Nanobody mutations at the surface of ribosome-binding factor A

The target was ribosome-binding factor A from Gammaproteobacteria.

Target sequence: MPRDYPRTRRVGEQIQRELAMLVREQIKDPRLGMTTVSAVQVSRDFSHAKVYVTVLGEPEVQRQSLQVLRRAAGFLRHELGRRMLIRTVPELHFVYDESIERGSRLSDLIEQAVTEDKARHRD

Starting nanobody sequence: QLQLVESGGGLVQPGGSLRLSCEASGFTVGSYTMYWYRQAPGKQRELVAFINQFGDTLYADSVKGRFTISRDNAKNTVYLQMNSLRPEDTAIYYCVTKEFSYESATSDWGKGTPVTVSS

Predicted structure:
């Protein structure tokens, strides 16, 4: 495992940190549930960033929170550009964190089936 | 091989305290987001708390102010301090970590440690 990890990983981690602060500080929509940025994965050409989020609560709260974040994606991208010293600010694609649904028991598989309707078309 | 071993569960009276431990091997806890999930009998799993690689934490509303997640990188261990325990905190508690790529995310689960809160 190289000691220097790819620039995409380094940029993704910085975006993760900045987005967590921006969502907490700047998104005041009451429909946004308890949300955090679990990871940010930047495409190799830096044009897109998949933003994995964890949202606590009922599926409806999760769905509403994703909608709020997606509607705010342009604003958040603009604010990232003001905070970060990077040449290209990637487009932000907010997605559910599906990892719980894949690597686990039957209850996780049932949960995955419920959430796959929208998330699969984005992954 | 990646392993997560939880300990510290048990039977405790309402109002009591427990500290759960999750000892990790095969990876460094300080480099990943570490999660505590719980599952009560007949219910779906729910996220209780996490701590990410930057030290940021999140807590479910039902435990906020009573539970504290922390880690000790020297021991490669994550903790869940549970205070003011209530009967509704009764569950199996799981330590979880996740790996993310641009294509997908995967998770690794410990076997769980049971916590029972009753009179």
């Amino acid at each position: 495992m190289p000691r220097d990890y790819p620039r995409t990983r380094r940029v993704g981690e910085q975006i993760q940190r900045e987005l967590a602060m921006l969502v907490r500080e700047q998104i005041k929509d009451p429909r946004l549930g308890m949300t955090t940025v679990s990871a940010v994965q930047v495409s190799r050409d830096f044009s897109h960033a998949k933003v994995y989020v964890t949202v606590l609560g009922e599926p409806e709260v999760q769905r509403q929170s994703l909608q709020v974040l997606r509607r705010a994606a342009g604003f958040l991208r603009h604010e990232l550009g003001r905070r970060m010293l990077i040449r290209t600010v990637p487009e932000l694609h907010f997605v559910y964190d599906e990892s719980i649904e894949r690597g686990s028991r039957l209850s996780d598989l049932i949960e995955q089936a419920v959430t796959e309707d929208k998330a699969r078309h984005r992954d | 091989q990646l392993q997560l071993v939880e300990s510290g569960g048990g039977l405790v009276q309402p109002g009591g305290s427990l500290r759960l431990s999750c000892e990790a091997s095969g990876f460094t806890v300080g480099s990943y987001t570490m999660y505590w999930y719980r599952q009560a009998p007949g219910k779906q799993r729910e996220l209780v708390a996490f701590i990410n690689q930057f030290g940021d934490t999140l807590y479910a509303d039902s435990v906020k102010g009573r539970f504290t997640i922390s880690r000790d990188n020297a021991k490669n261990t994550v903790y869940l301090q549970m205070n003011s325990l209530r009967p509704e905190d009764t569950a199996i508690y799981y330590c979880v970590t996740k790996e993310f790529s641009y294509e997908s995310a995967t998770s690794d689960w410990g076997k769980g440690t049971p916590v029972t809160v009753s009179s």

All structures and binding outcomes described here were predicted by computer, not measured.

The first design carried S107M (numbering runs sequentially along each chain) and was predicted to impair binding. In the nanobody's CDR3 loop, Ser107 had only grazed the target's Ser99, Ile100 and Gly103. With methionine there, the complex could not be modelled reliably, perhaps because the longer side chain lacked room. The starting sequence remained the current lead.

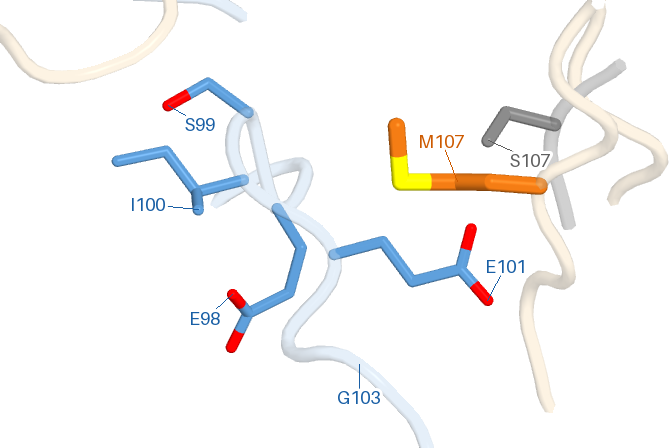
S107M beside target residues Glu98 to Glu101 and Gly103, with the old side chain in gray, the new one in orange and the target in blue. Here and below, any dashes link polar atoms that lie close in one sampled model; the text follows the consensus of the predictions, so the two can differ.

Y102F, also in CDR3, was predicted to improve binding. Like tyrosine, phenylalanine lay against the target's Gln41, Ser43 and Lys50 and made a backbone hydrogen bond to Lys50, but it also reached His48. The nanobody shifted: its Arg45 formed a salt bridge with target Glu101, and side-chain packing around target Ile100 gave way to backbone hydrogen bonds from its Ala105 and Ser107. This rearrangement may explain the benefit of removing a hydroxyl. The design became the current lead.

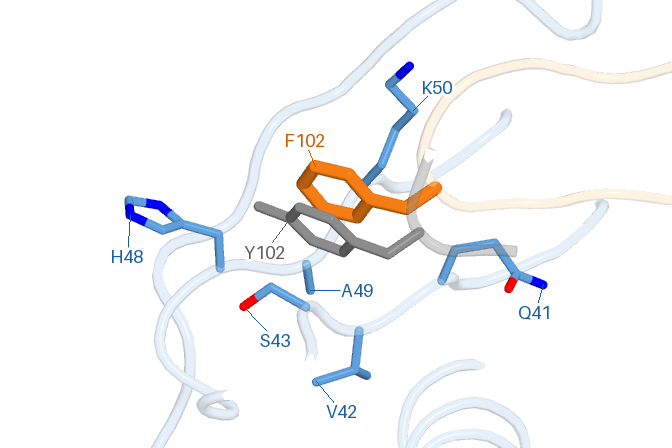
Y102F with target residues Gln41, Ser43, His48 and Lys50.

Together, K98T and F100Y were predicted to be tolerated, leaving binding about the same. Threonine gave up the salt bridge between the nanobody's Lys98 and the target's Asp97, while Tyr100 kept the old ring's packing and hydrogen-bonded to that same aspartate. One polar contact may have offset the other, although the pose also moved. Neither mutation was kept.

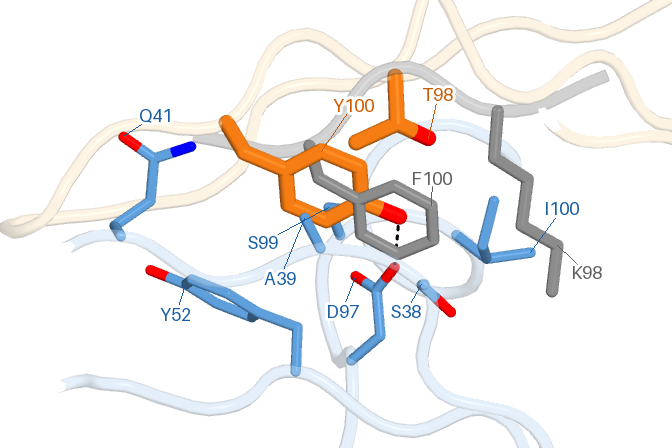
K98T and F100Y with target residues Ser38, Gln41, Tyr52 and Asp97.

In CDR2, F50I was predicted to be severely damaging. The nanobody's Phe50 had rested on Thr36, in a target strand, and the mutant had no dependable binding pose. In this sequence context, a smaller, branched side chain may not have replaced the ring's support. The current lead was unchanged.

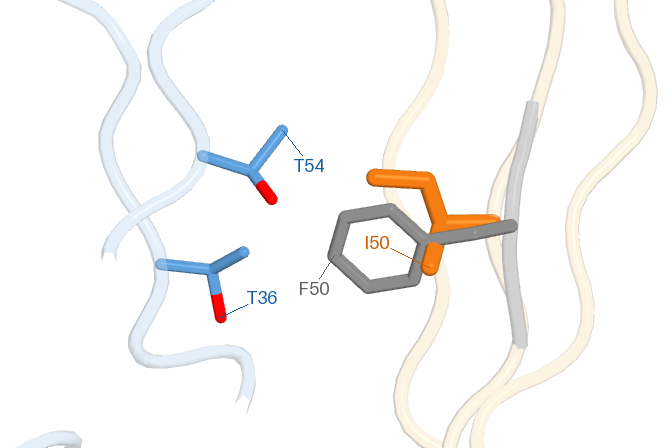
F50I overlaid on the earlier pose, near target residues Thr36 and Thr54.

The next design paired E99W with F102V and was predicted to impair binding greatly. The nanobody's Glu99 had made no consistent target contact, whereas its Phe102 had packed against the target's Gln41, Ser43, His48 and Lys50. No convincing complex emerged. Losing that ring, adding a bulky tryptophan, or both could have been responsible, and the pair was dropped.

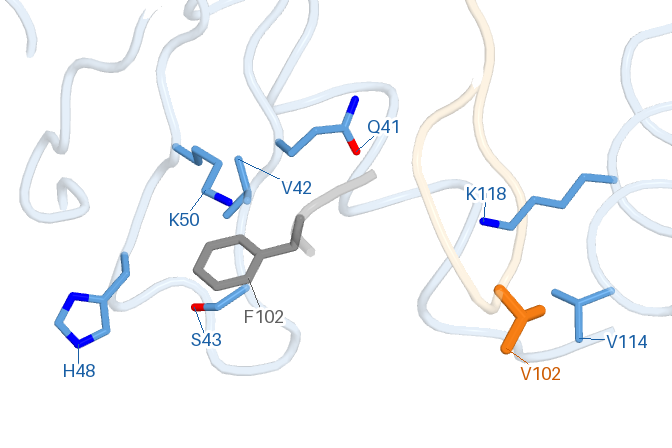
F102V overlaid on the earlier pose, near target residues Gln41, Ser43, His48 and Lys50.

Y35N, in CDR1, was predicted to be highly damaging and was discarded. The nanobody's Tyr35 had only brushed the target's Ser38 and Asp97, yet the asparagine variant could not be placed with confidence. Such light contacts did not explain so large a loss.

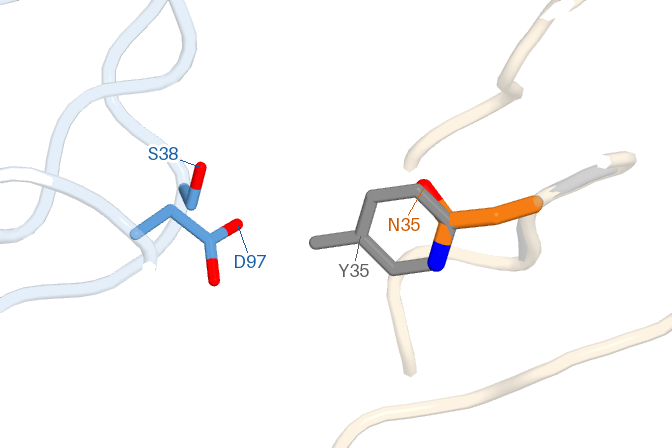
Y35N overlaid on the earlier pose, near target residues Ser38 and Asp97.

With F100P, binding was predicted to be severely impaired. The nanobody's Phe100 had nestled among the target's Ser38, Ala39, Gln41, Tyr52 and Asp97, with a backbone hydrogen bond to Gln41. Proline removes the aromatic surface and constrains the backbone, either of which could explain why no reliable pose was found. Phenylalanine stayed.

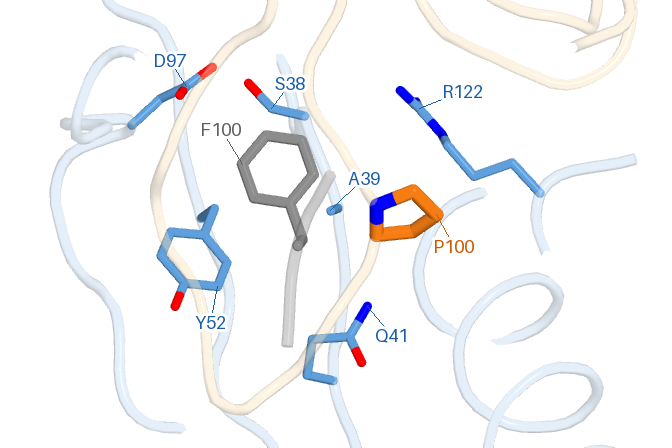
F100P overlaid on the earlier pose, near target residues Ser38, Ala39, Gln41, Tyr52 and Asp97.

A105P was predicted to be very damaging. The nanobody's Ala105 had touched the target's Tyr52 and Ser99 and shared a backbone hydrogen bond with its Ile100. Proline has no amide hydrogen and little flexibility, so it probably suited this pairing poorly. The model gave no trustworthy complex, and the current lead stood.

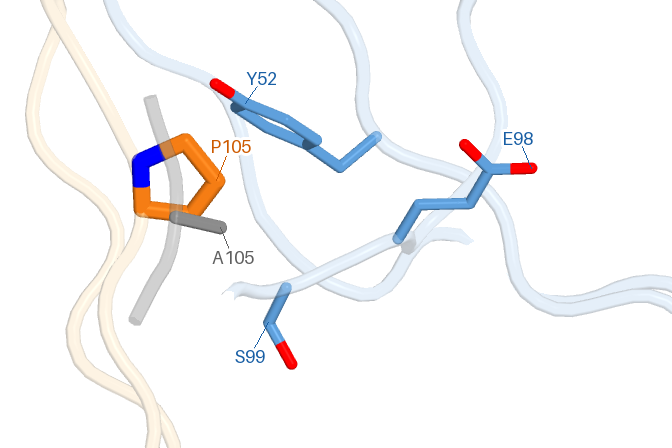
A105P overlaid on the earlier pose, near target residues Tyr52, Glu98 and Ser99.

Combining F102Y with T106V was predicted to be advantageous. The restored tyrosine traded contact with the target's His48 for Val42. The nanobody's Thr106 had skimmed target Ser99 and Ile100, whereas valine packed against target Arg102, plausibly because a nonpolar side chain suits arginine's hydrocarbon stem. This design became the current lead. It differed from the starting sequence only by T106V, so its advantage over that sequence belonged to the valine.

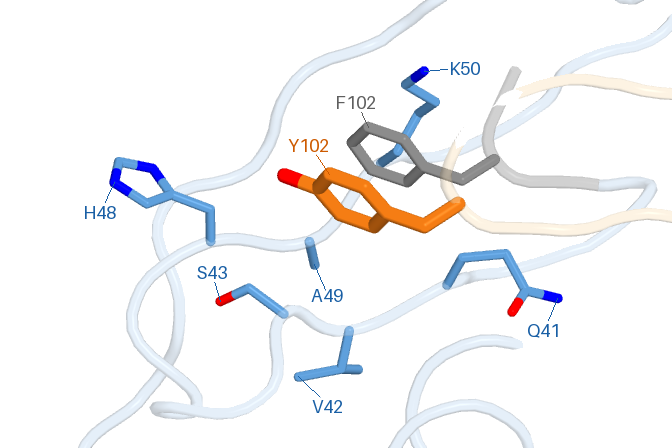
F102Y with target residues Gln41, Val42, Ser43, His48 and Lys50.

In CDR1, T33N was predicted to improve binding. Threonine had lacked a steady partner, but asparagine hydrogen-bonded to the backbone of the target's Ser38, probably because its amide reaches farther. The nanobody's Tyr35 and Lys98 also gained hydrogen bonds to target Asp97, and its Glu103 gained a backbone bond to target Lys50, although its Phe100 lost the one to target Gln41. The mutation was carried forward.

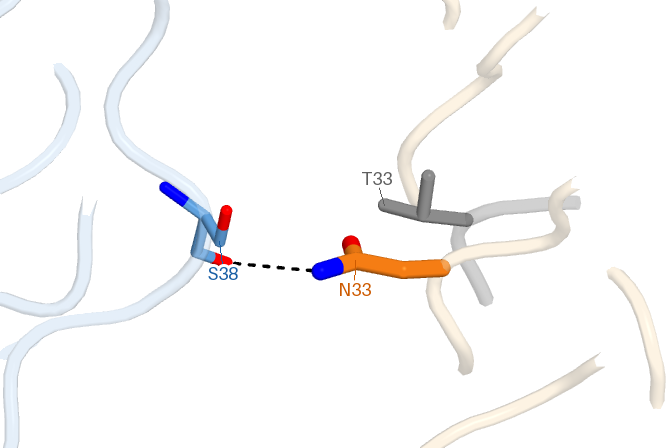
T33N with target residue Ser38.

A design with F54L, S104G and V106T was predicted to be tolerated, with little net change. Leucine packed against Gln16 and Arg17 on a target helix, as phenylalanine had. Glycine preserved serine's backbone hydrogen bond to target Tyr52, and threonine replaced valine's packing on target Arg102 with a hydrogen bond. Each position thus kept its partners, while gains and losses elsewhere may have balanced. The current lead was retained.

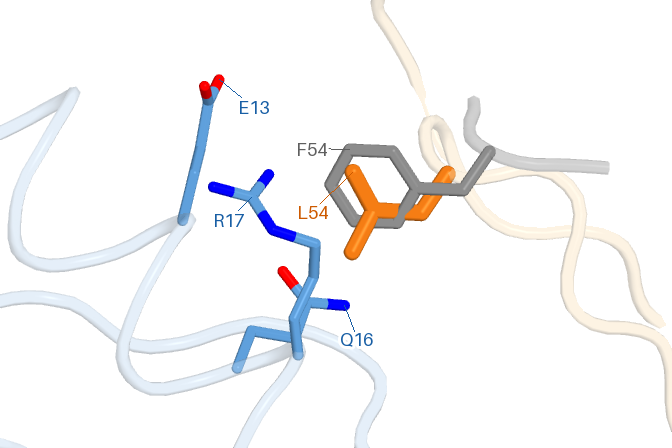
F54L with target residues Glu13, Gln16 and Arg17.

F100I was predicted to impair binding sharply and was not kept. The nanobody's Phe100 had spanned the target's Ser38, Ala39, Gln41, Tyr52 and Asp97, and isoleucine left no credible pose. Given the proline and tyrosine results, this site appeared to need a flat aromatic ring, with hydrophobicity alone being insufficient.

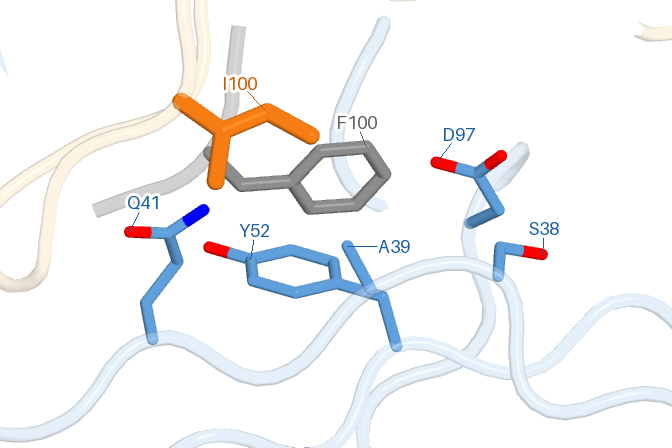
F100I with target residues Ser38, Ala39, Gln41, Tyr52 and Asp97.

F50I, F54L and S104G together were predicted to be advantageous, and this design became the current lead. Ile50 kept the contact with target Thr36 and added Thr54, Leu54 held target Arg17 but no longer Gln16, and Gly104 retained the backbone bond to target Tyr52. The nanobody's Asn52 gained hydrogen bonds to the target's Thr36 and Val37 backbone, while its Glu103 lost the bond to target Lys50.

Smaller side chains may have let CDR2 settle closer to the target strand, but no single mutation could be credited. F50I alone had been predicted to be severely damaging in an earlier background, so its effect apparently depended on the surrounding sequence.

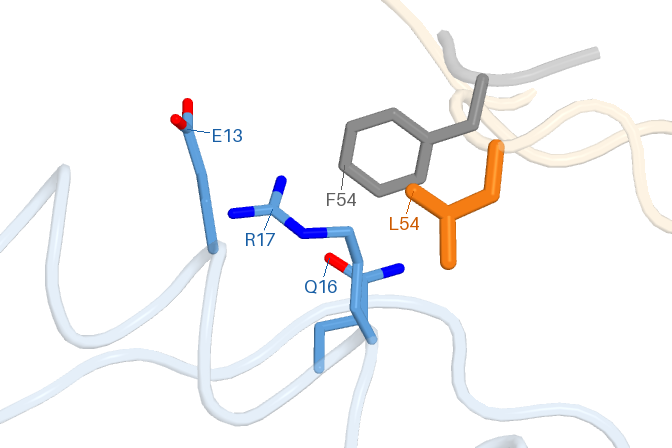
F54L with target residues Glu13, Gln16 and Arg17.

D108Q, in CDR3, was predicted to impair binding. The nanobody's Asp108 had formed a salt bridge with the target's Arg102. Glutamine still packed against the arginine and hydrogen-bonded to it, which suggested that the negative charge itself mattered. Aspartate was retained.

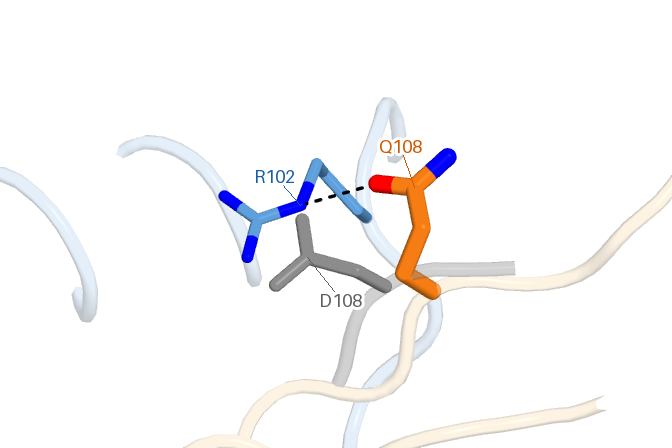
D108Q with target residue Arg102.

The combination of Y35I, Y59K and F100Y was predicted to be damaging. Isoleucine lost the hydrogen bond from the nanobody's Tyr35 to target Asp97, while position 59 only grazed target Leu56 with either residue. Tyr100 gained a hydrogen bond to target Asp97 but stopped packing against target Gln41, and the nanobody's Asn52 lost its bond to target Thr36. The change at position 35 was a plausible cause, though it was not isolated. None was carried forward.

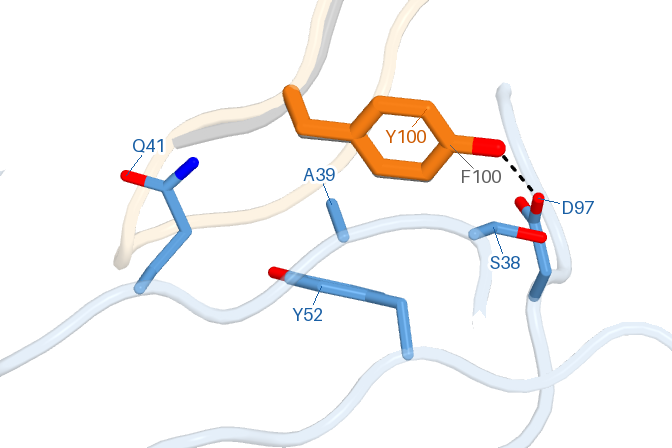
F100Y with target residues Ser38, Ala39, Gln41, Tyr52 and Asp97.

G104M was predicted to impair binding severely. The nanobody's Gly104 had bonded to target Tyr52 through its backbone, and methionine left the complex without a reliable arrangement. Since serine and glycine both fitted, crowding was a likely reason. The current lead stayed in place.

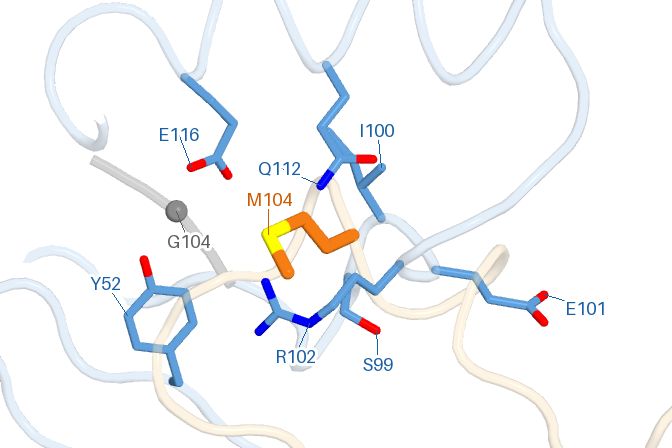
G104M overlaid on the earlier pose, near target residues Tyr52 and Ser99 to Arg102.

The best design overall carried T33N, F50I, F54L, S104G and T106V. It was predicted to bind far better than the starting nanobody, with a confidently modelled interface.

Final sequence: QLQLVESGGGLVQPGGSLRLSCEASGFTVGSYNMYWYRQAPGKQRELVAIINQLGDTLYADSVKGRFTISRDNAKNTVYLQMNSLRPEDTAIYYCVTKEFSYEGAVSDWGKGTPVTVSS

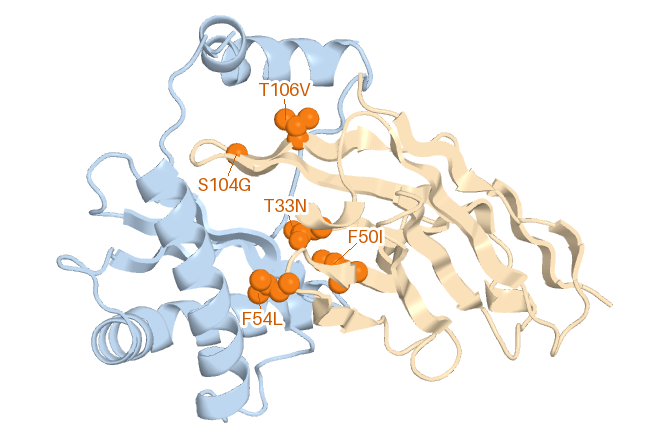
The whole final complex, with the target in pale blue, the nanobody in pale orange and side chains that differ from the start as orange spheres.

For this target, the predictions favored a CDR3 with aromatic rings at positions 100 and 102, lying against the target strands around Gln41, Lys50 and Tyr52. They favored small residues at nanobody positions 104, 105 and 107, where the backbone hydrogen-bonded to the target's Tyr52 and its loop around Ile100. That loop also rewarded complementary charges: the nanobody's Lys98 met Asp97, its Arg45 met Glu101, and its Glu99 and Asp108 met Arg102, against which its Val106 packed.

Outside CDR3, the predictions favored hydrogen-bonding side chains, with the nanobody's Asn33 and Asn52 reaching the target strand from Thr36 to Ser38 and its Tyr35 reaching target Asp97. The nanobody's Leu47, Ile50, Leu54 and Leu58 supplied nonpolar packing, although isoleucine at 50 was favored only alongside other mutations. The changes to avoid in the binder, by these predictions, were removing the ring at 100, placing proline at 100 or 105, putting a long side chain at 104 or 107, replacing Tyr35 and neutralizing Asp108.